# Mutating a nanobody against a DUF1905 domain-containing protein

The starting design is a 119-residue nanobody (VHH) that sits against strands and loops of a DUF1905 domain-containing protein. All structures and binding outcomes here are computed, not measured.

Target sequence: MDLEFSGEIVWWRGPAPYHFVRVPDGESAQIEAVKHLVTYGWGVIPVTAVVGDTEFTTSLFPKDGAFLVPLKDGVRQAESLELGEVVSIRLILDV

Starting nanobody: QVQLVESGGGLVQAGGSLRLSCAASGSISSDLLMGWYRQAPGKQRELVATILSEGLTLYADSVKGRFTISRDNAKNTVYLQMNSLKPEDTAVYYCRHLVLARGKYSDYWGQGTQVTVSS

The predicted pose of the binder on its target:
């Protein structure tokens, strides 16, 4: 599954404070429909993500019926990303 | 080849504490997810806790507030601090790592360690 969307970089204290992009409702519904096949019992969904020229691995974190994409420090530094910016993300599930 | 080495299981009285450790060895490009599962006799294996490389955590409702998962990324090691243990926590505890090695994602399990909580 290959998804592409844009979203605002937000900060959330959550279980630990971190930077995220929320997966939009449409794409979250597509992920939710296959969640049982791609979570592999972890409770989170391992993915490959692409932002700009940077490819990285992370896991989608479930929140409020949607998913959050964590943005690692190295990715944010490499792409010069700031809190509140709108960024385009491509997600590749289990490939 | 990645191997998982678990330690810290044992016998403890209700209300007591144990700390489990599990280190991954071998040639690892990235250790993406670490977690703990448990299986009590006659039950299916269940997720206890998951921790992401970013430090984000997810807990089973039955252990939330009593158990704490943590990781040391430099050592590829996951820990489970178990406080306020109850007899129903008695199970074989398994560590699990999702690892990127040589461009490939691989899922590794430990052999399991027995935790027994006496009333």
């Amino acid at each position: 599954m290959d998804l592409e969307f844009s979203g605002e970089i937000v900060w959330w204290r959550g279980p630990a404070p971190y930077h995220f992009v929320r997966v939009p409702d449409g794409e979250s519904a597509q992920i939710e429909a296959v969640k049982h096949l791609v979570t592999y019992g972890w409770g989170v969904i391992p993915v490959t993500a692409v932002v700009g020229d940077t490819e990285f691995t992370t896991s989608l974190f479930p929140k409020d019926g949607a998913f959050l994409v964590p943005l690692k420090d190295g990715v944010r530094q490499a792409e010069s990303l700031e809190l509140g910016e709108v960024v385009s993300i491509r997600l590749i599930l289990d490939v | 080849q990645v191997q998982l080495v678990e330690s810290g299981g044992g016998l403890v009285q209700a209300g007591g504490s144990l700390r489990l450790s599990c280190a991954a060895s071998g040639s690892i490009s990235s250790d993406l997810l670490m977690g703990w599962y448990r299986q009590a006799p006659g039950k299916q294996r269940e997720l206890v806790a998951t921790i992401l490389s970013e430090g984000l955590t997810l807990y089973a409702d039955s252990v939330k507030g009593r158990f704490t998962i943590s990781r040391d990324n430099a050592k590829n090691t996951v820990y489970l601090q178990m406080n306020s243990l109850k007899p129903e926590d008695t199970a074989v505890y398994y560590c699990r790592h999702l690892v990127l090695a040589r461009g490939k994602y691989s899922d590794y399990w430990g052999q399991g360690t027995q935790v027994t909580v006496s009333s």

Numbering runs sequentially along each chain, without an antibody scheme. Mutations always refer to the binder.

In CDR1, L32 rests on target T57, and L33 on target W42 and V44. In CDR2, T50 hydrogen-bonds to the target's W42 backbone, E54 to target T58, and L56 lies against target A16, F20, F61 and P70. In CDR3, R96 and L98 both touch target W42. Framework Y37 adds a hydrogen bond to the target's G41 backbone.

## Candidate 1: E54L, R96I, Y105T

Together, E54L, R96I and Y105T are predicted to leave the binder holding the target far less tightly than the starting design. Before mutation, E54 lies against target Y18, P70 and K72 and bonds to T58, R96 bonds to the target's Y40 backbone, and Y105 only grazes target T57. Leucine and isoleucine cannot make those side-chain hydrogen bonds. No reliable pose emerges, and the blame cannot be divided.

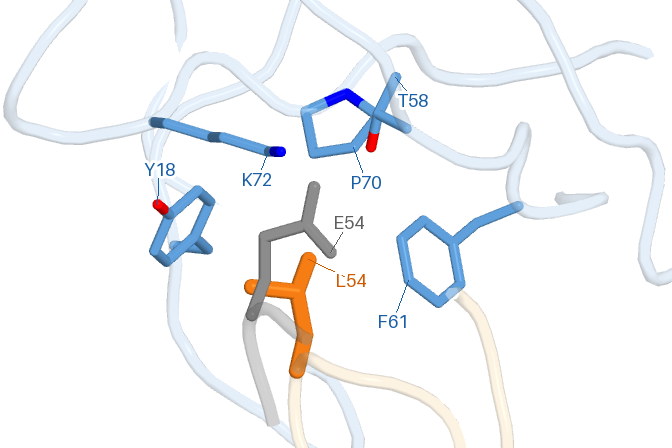
E54L near target Y18, T58, P70 and K72, with the old side chain gray, the new one orange and target residues blue. Each close-up shows one of several predicted models, with close polar atoms joined by dashes; the text goes by what most predictions agree on, which may be fewer bonds.

## Candidate 2: R96V

With R96V alone, predicted affinity falls far below the starting design's, and the model finds no dependable pose. Arginine is long enough to lie against target W42 while donating a hydrogen bond to the Y40 backbone. Short, nonpolar valine presumably does neither. This position alone could account for the previous loss.

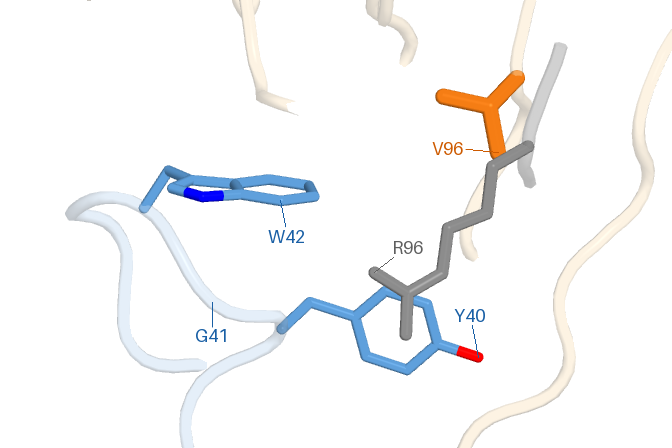
R96V beside target Y40, G41 and W42.

## Candidate 3: G55R

The G55R variant is predicted to bind less strongly than the starting design. G55, in CDR2, only brushes target A16, and the variant has no trustworthy pose, so contacts explain little. Arginine may crowd the loop or restrict a backbone shape that glycine allows.

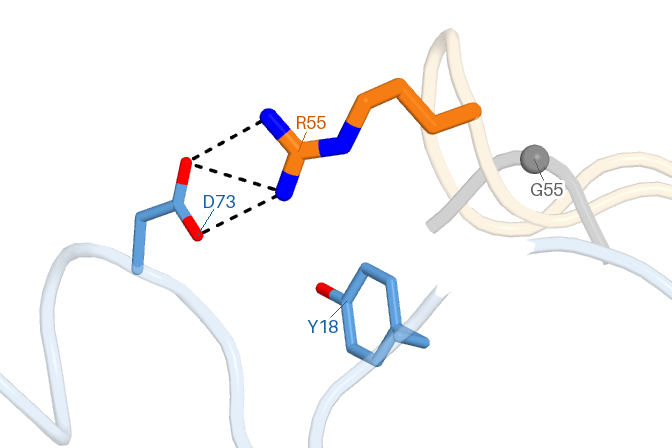
G55R with target Y18 and D73.

## Candidate 4: L32M, L100Y

Compared with the starting design, the L32M, L100Y variant is predicted to bind better. L32 contacts target T57, whereas the longer, flexible methionine also reaches P46 and T58. In CDR3, L100 has no consistent partner, but tyrosine settles against target T57. Both plausibly cover more of the strand surface, though neither is tested alone. The pair is carried forward as the best design so far.

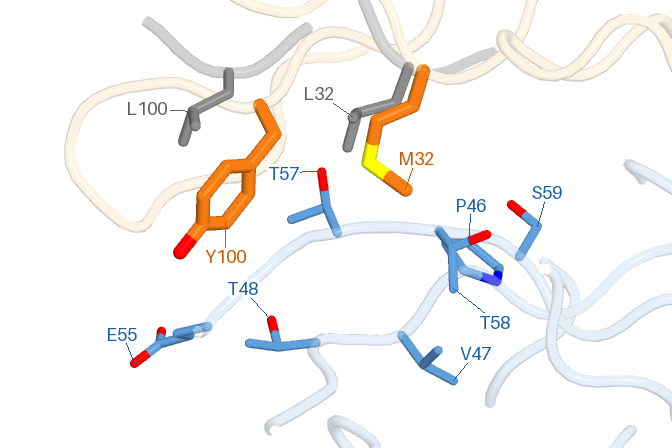
L32M and L100Y near target P46, T57 and T58.

## Candidate 5: L33I, G35N, S53Q

The combination of L33I, G35N and S53Q is expected to loosen binding relative to the best design so far. Residue 33 trades target W42 and V44 for Y40 and P46. Residue 35, in CDR1, goes from grazing target W42 to resting on Y40, and residue 53, in CDR2, from grazing target K72 to bonding with T57.

The whole binder shifts. Y37 moves its backbone bond from target G41 to Y40, and framework L47 meets target G41 and W42, but M32 loses target P46 and T57. The gains apparently do not cover the losses.

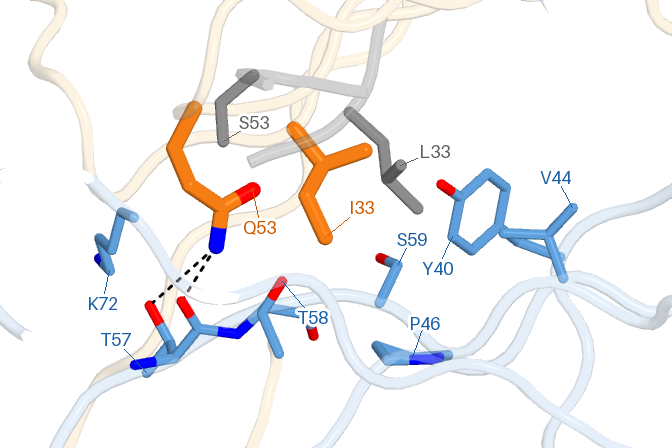
L33I and S53Q with target Y40, V44, P46, T57 and K72.

## Candidate 6: L33D, L58Q, Y100R

Predicted affinity drops steeply with L33D, L58Q and Y100R. D33 bonds to target S59 but gives up leucine's hydrophobic contact with W42 and V44. In CDR2, residue 58 leaves target G43 and only skims W42 and P62. R100 exchanges target T57 for P46, T58 and a bond to S59, bringing its positive charge near target K72.

Binder D31 gains a salt bridge to that lysine, while M32 loses target P46 and T57, and T50 its backbone bond. New polar contacts seem a poor trade for lost packing and possible repulsion.

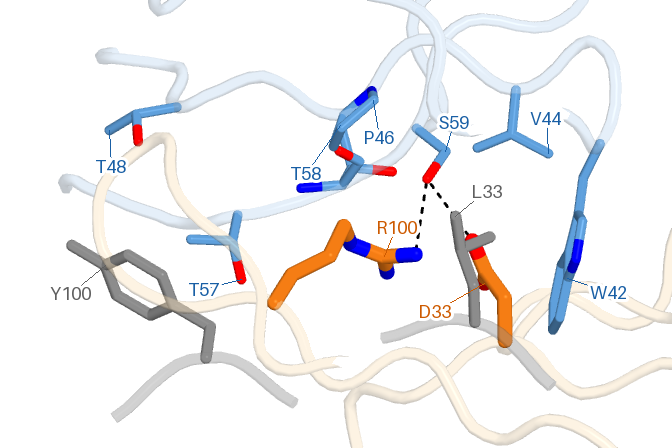
Y100R and L33D among target W42, V44, P46, T58 and S59.

## Candidate 7: G35N, V99L

In the model, the G35N, V99L variant binds much more weakly than the best design so far, with no convincing pose. G35 is just within reach of target W42, and V99, in CDR3, has no steady partner. Neither has much contact to lose, so added bulk may be the trouble.

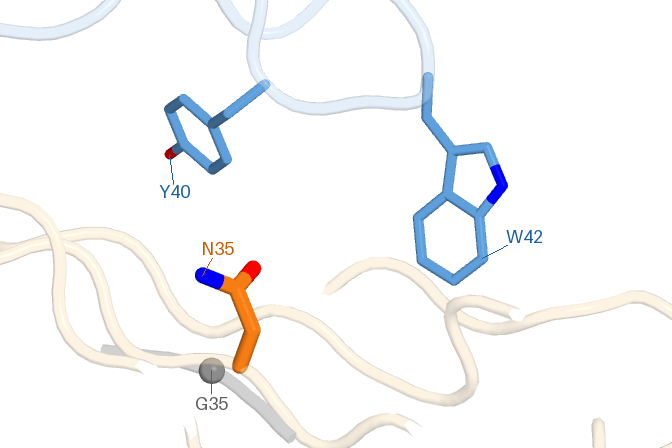
G35N beside target Y40 and W42.

## Candidate 8: L33I, G35N

Set against the best design so far, L33I with G35N is judged worse for predicted binding. I33 leaves target W42 and V44, and both new side chains rest on target Y40. The binder shifts as in candidate 5, with Y37 switching partners and M32 losing target P46 and T57. That rearrangement therefore does not require S53Q.

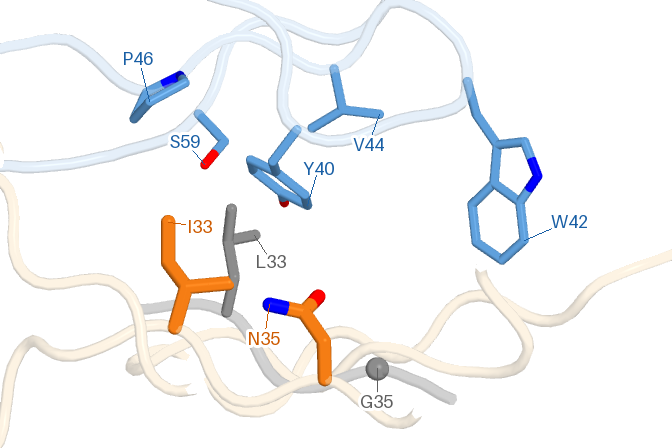
L33I and G35N with target Y40, W42 and V44.

## Candidate 9: M32I, L33I, Y105F

M32I, L33I and Y105F weaken the binder's predicted grip. Branched I32 only grazes the target's T57 to S59 stretch, where methionine lies against P46, T57 and T58. I33 keeps target W42 and V44 and adds P46. Y105, in CDR3, bonds to target T48 in the best design so far, while phenylalanine, lacking the hydroxyl, rests on P46 and V47. The lost reach and hydrogen bond may outweigh extra packing by binder L47 and L58.

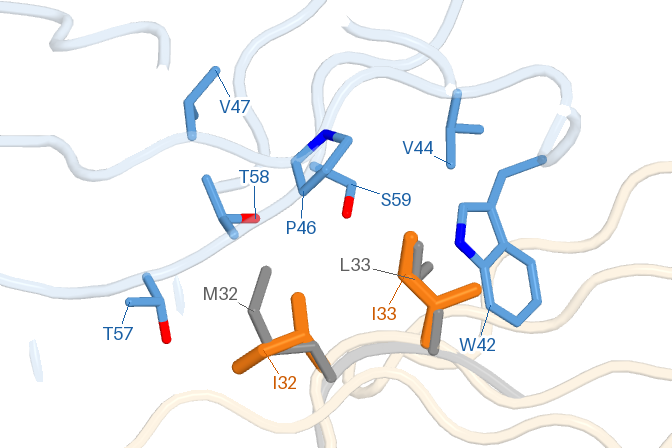
L33I and M32I near target W42, V44, P46, T57 and T58.

## Candidate 10: G35A, E54I, T57V

For G35A, E54I and T57V, computed affinity is sharply down, and no pose is reliable. G35 only skims target W42, as the binder's own T57 does target P15 and F61. E54 has the most to lose, since isoleucine can neither bond to target T58 nor complement K72's charge. It is a reasonable suspect, but is not isolated.

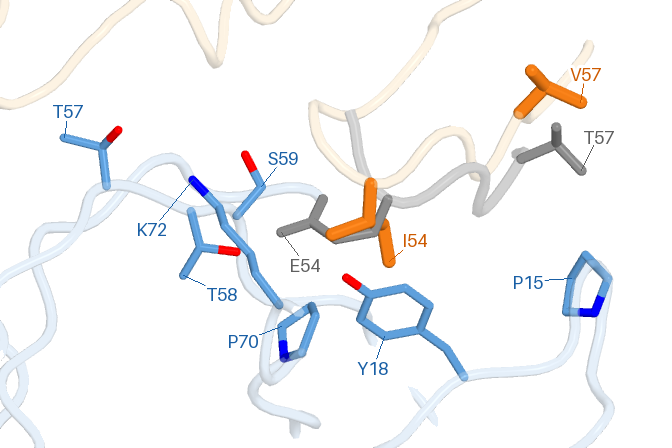
Binder E54I and T57V with target P15, Y18, T58, P70 and K72.

## Candidate 11: G35N

G35N by itself is expected to bind far less strongly than the best design so far. Glycine's light touch on target W42 gives way to no credible pose, so candidate 7's loss need not involve V99L. The penalty is milder alongside L33I, suggesting that asparagine's fit depends on its surroundings.

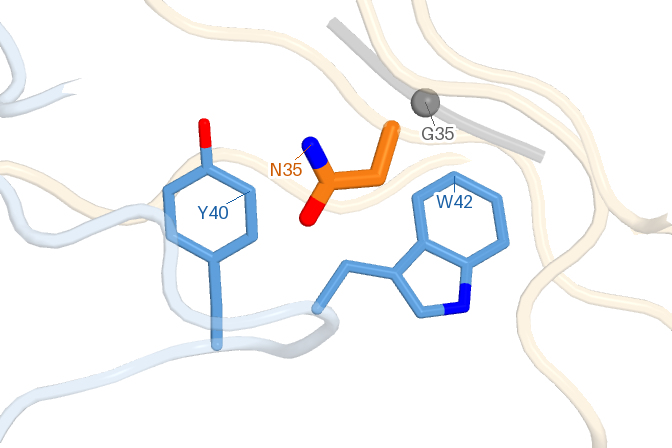
G35N alone, next to target Y40 and W42.

## Candidate 12: M34Y, R96L, H97I

Weighed against the best design so far, the M34Y, R96L, H97I variant has much poorer predicted binding and no dependable pose. M34 in CDR1 and H97 in CDR3 only brush target W42. Leucine at 96 cannot supply arginine's bond to the target's Y40 backbone, which fits candidate 2, though the other mutations may contribute.

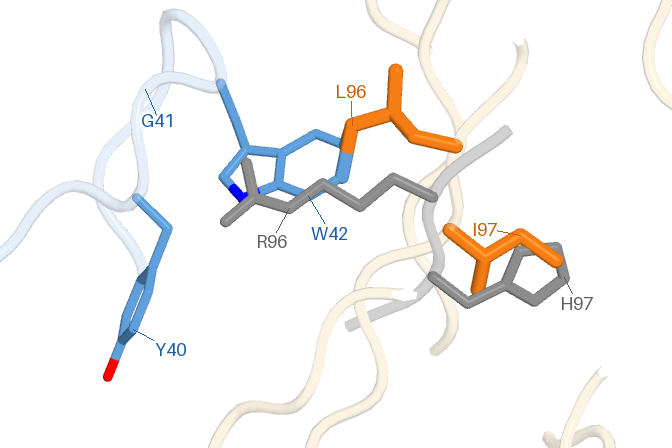
R96L and H97I beside target Y40, G41 and W42.

## Candidate 13: L56D, R96G

L56D with R96G leaves computed binding far looser, and the model cannot place the variant with confidence. L56 sits on target F20, F61 and P70, a hydrophobic patch where a charged aspartate would be costly to bury. Glycine also removes the arginine that reaches target Y40 and W42, so either mutation could be responsible.

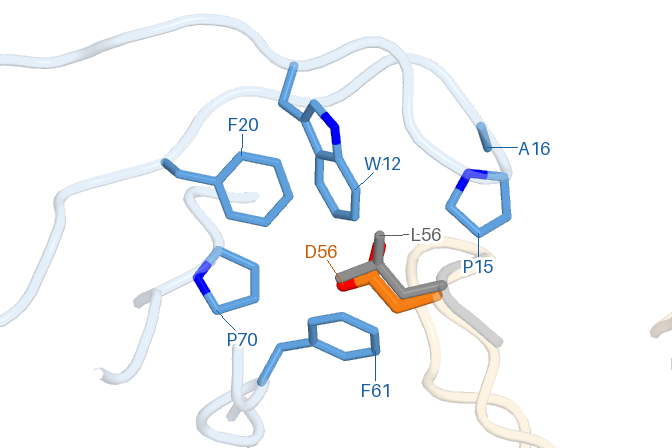
L56D near target F20, F61 and P70, with the variant laid onto the earlier design's pose.

## Candidate 14: L33V

Predicted affinity goes down with L33V. Leucine fits against target W42 and V44, while valine, one carbon shorter, only grazes V44 and S59. Binder L47 picks up target W42, and Y105 swaps its bond to target T48 for contact with P46. Valine is hydrophobic too, so reach and shape appear to matter here.

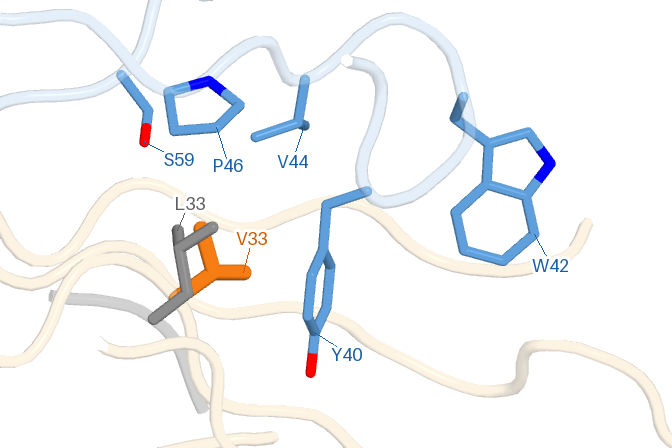
L33V with target W42, V44 and S59.

## Candidate 15: M32T, L56W, R96L

The M32T, L56W, R96L variant is modelled as binding far more weakly than the best design so far, and yields no reliable pose. Threonine lacks methionine's reach across target P46, T57 and T58, and tryptophan may overfill leucine's place on F20, F61 and P70. With R96 also gone, neither idea is tested cleanly.

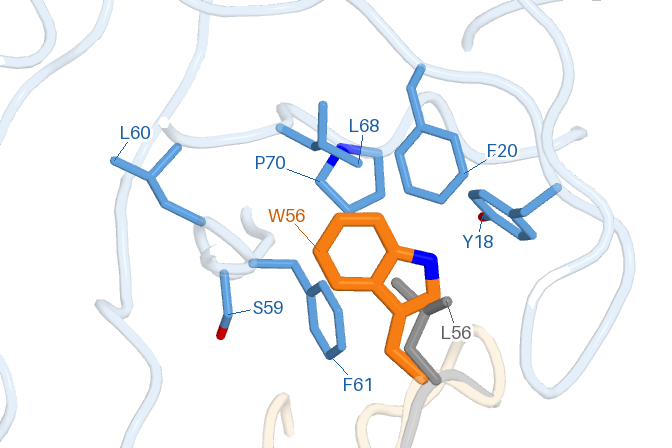
L56W near target F20, F61 and P70, with the variant superimposed on the earlier design's pose.

## Candidate 16: L33W, G35V

Next to the best design so far, L33W with G35V is predicted to bind far worse. L33 lies on target W42 and V44, and G35 just reaches W42. Enlarging both could crowd that tryptophan, although without a trustworthy pose this remains an inference.

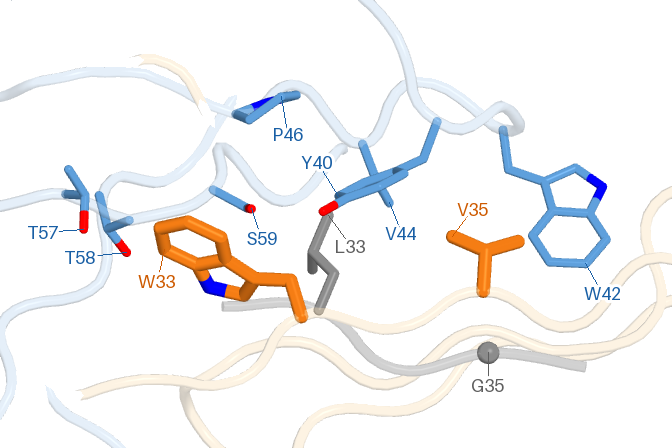
L33W and G35V around target Y40, W42 and V44.

## Candidate 17: S30N

S30N is expected to make the binder hold the target more tightly. In CDR1, serine only brushes target T57, while asparagine's longer amide side chain forms a hydrogen bond with it. That bond is the likely source of the gain. S30N joins L32M and L100Y in the best design so far.

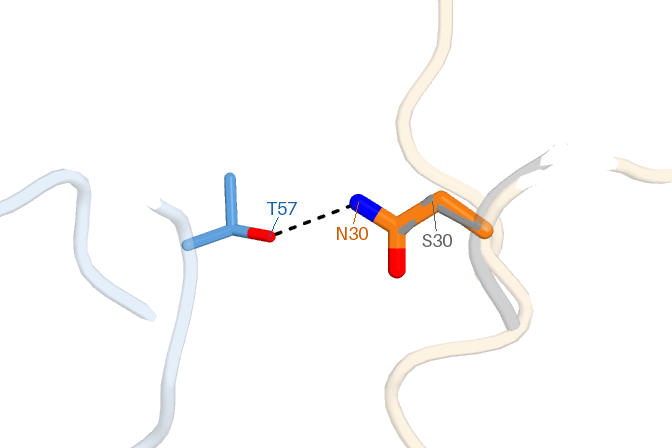
S30N beside target T57.

## Candidate 18: G35N, L52T, S53Q

With G35N, L52T and S53Q, predicted affinity rises above the best design so far, and all three are kept. Residue 35 goes from grazing target W42 to grazing Y40. In CDR2, T52 only skims target V44 and S59, where leucine sits firmly. Q53 retains the bond to target K72 that S53 makes by this stage.

Binder L33 moves from target W42 to Y40, L47 gains target G41, and L58 gains target W42, while Y37 and T50 lose their backbone bonds. These contacts do not clearly explain the improvement. The smaller residue 52 may allow a seating that accommodates N35, but no mutation can be credited individually.

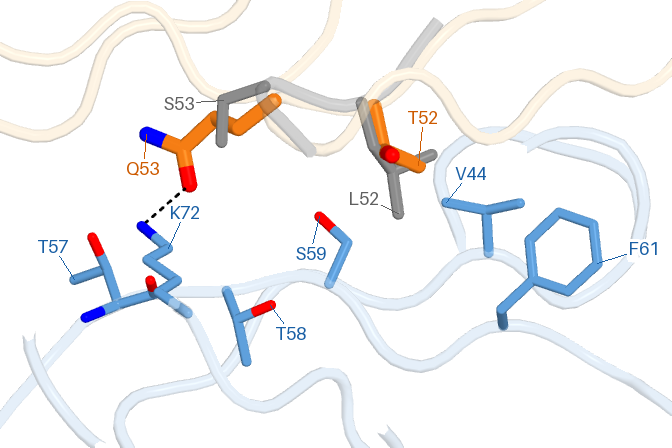
L52T and S53Q with target V44, S59 and K72.

## The final design

Candidate 18 is the best overall, carrying S30N, L32M, G35N, L52T, S53Q and L100Y. It is predicted to bind far better than the start, with a confidently modelled interface.

Final sequence: QVQLVESGGGLVQAGGSLRLSCAASGSISNDMLMNWYRQAPGKQRELVATITQEGLTLYADSVKGRFTISRDNAKNTVYLQMNSLKPEDTAVYYCRHLVYARGKYSDYWGQGTQVTVSS

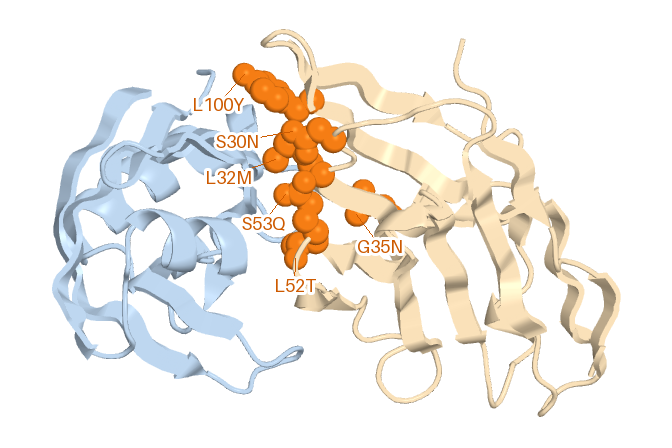
The final complex, with the target pale blue, the binder pale orange and side chains that differ from the start as orange spheres.

## What this target wants from a binder

The predictions favor hydrophobic coverage of the target's Y40 to P46 stretch, supplied by binder L33, L47, L58 and L98. They also favor arginine at 96, which rests on target Y40 in the final design. Every candidate replacing it fares far worse, although only valine is tested alone.

Around target T57, they favor an amide at binder position 30 and, as a pair, flexible methionine at 32 and aromatic tyrosine at 100. In CDR2, the final model has L56 on target F20 and F61, E54 bonding to target T58, and Q53 to target K72. That suggests a medium hydrophobic side chain at 56 and polar ones at 53 and 54, though the evidence comes from combined mutations.

The predictions argue against shortening or charging L33, putting arginine at 55, or placing positive charge near target K72. Position 35 should be changed only with its surroundings in mind: asparagine is strongly disfavored alone, yet belongs to the best predicted design alongside N30, T52 and Q53.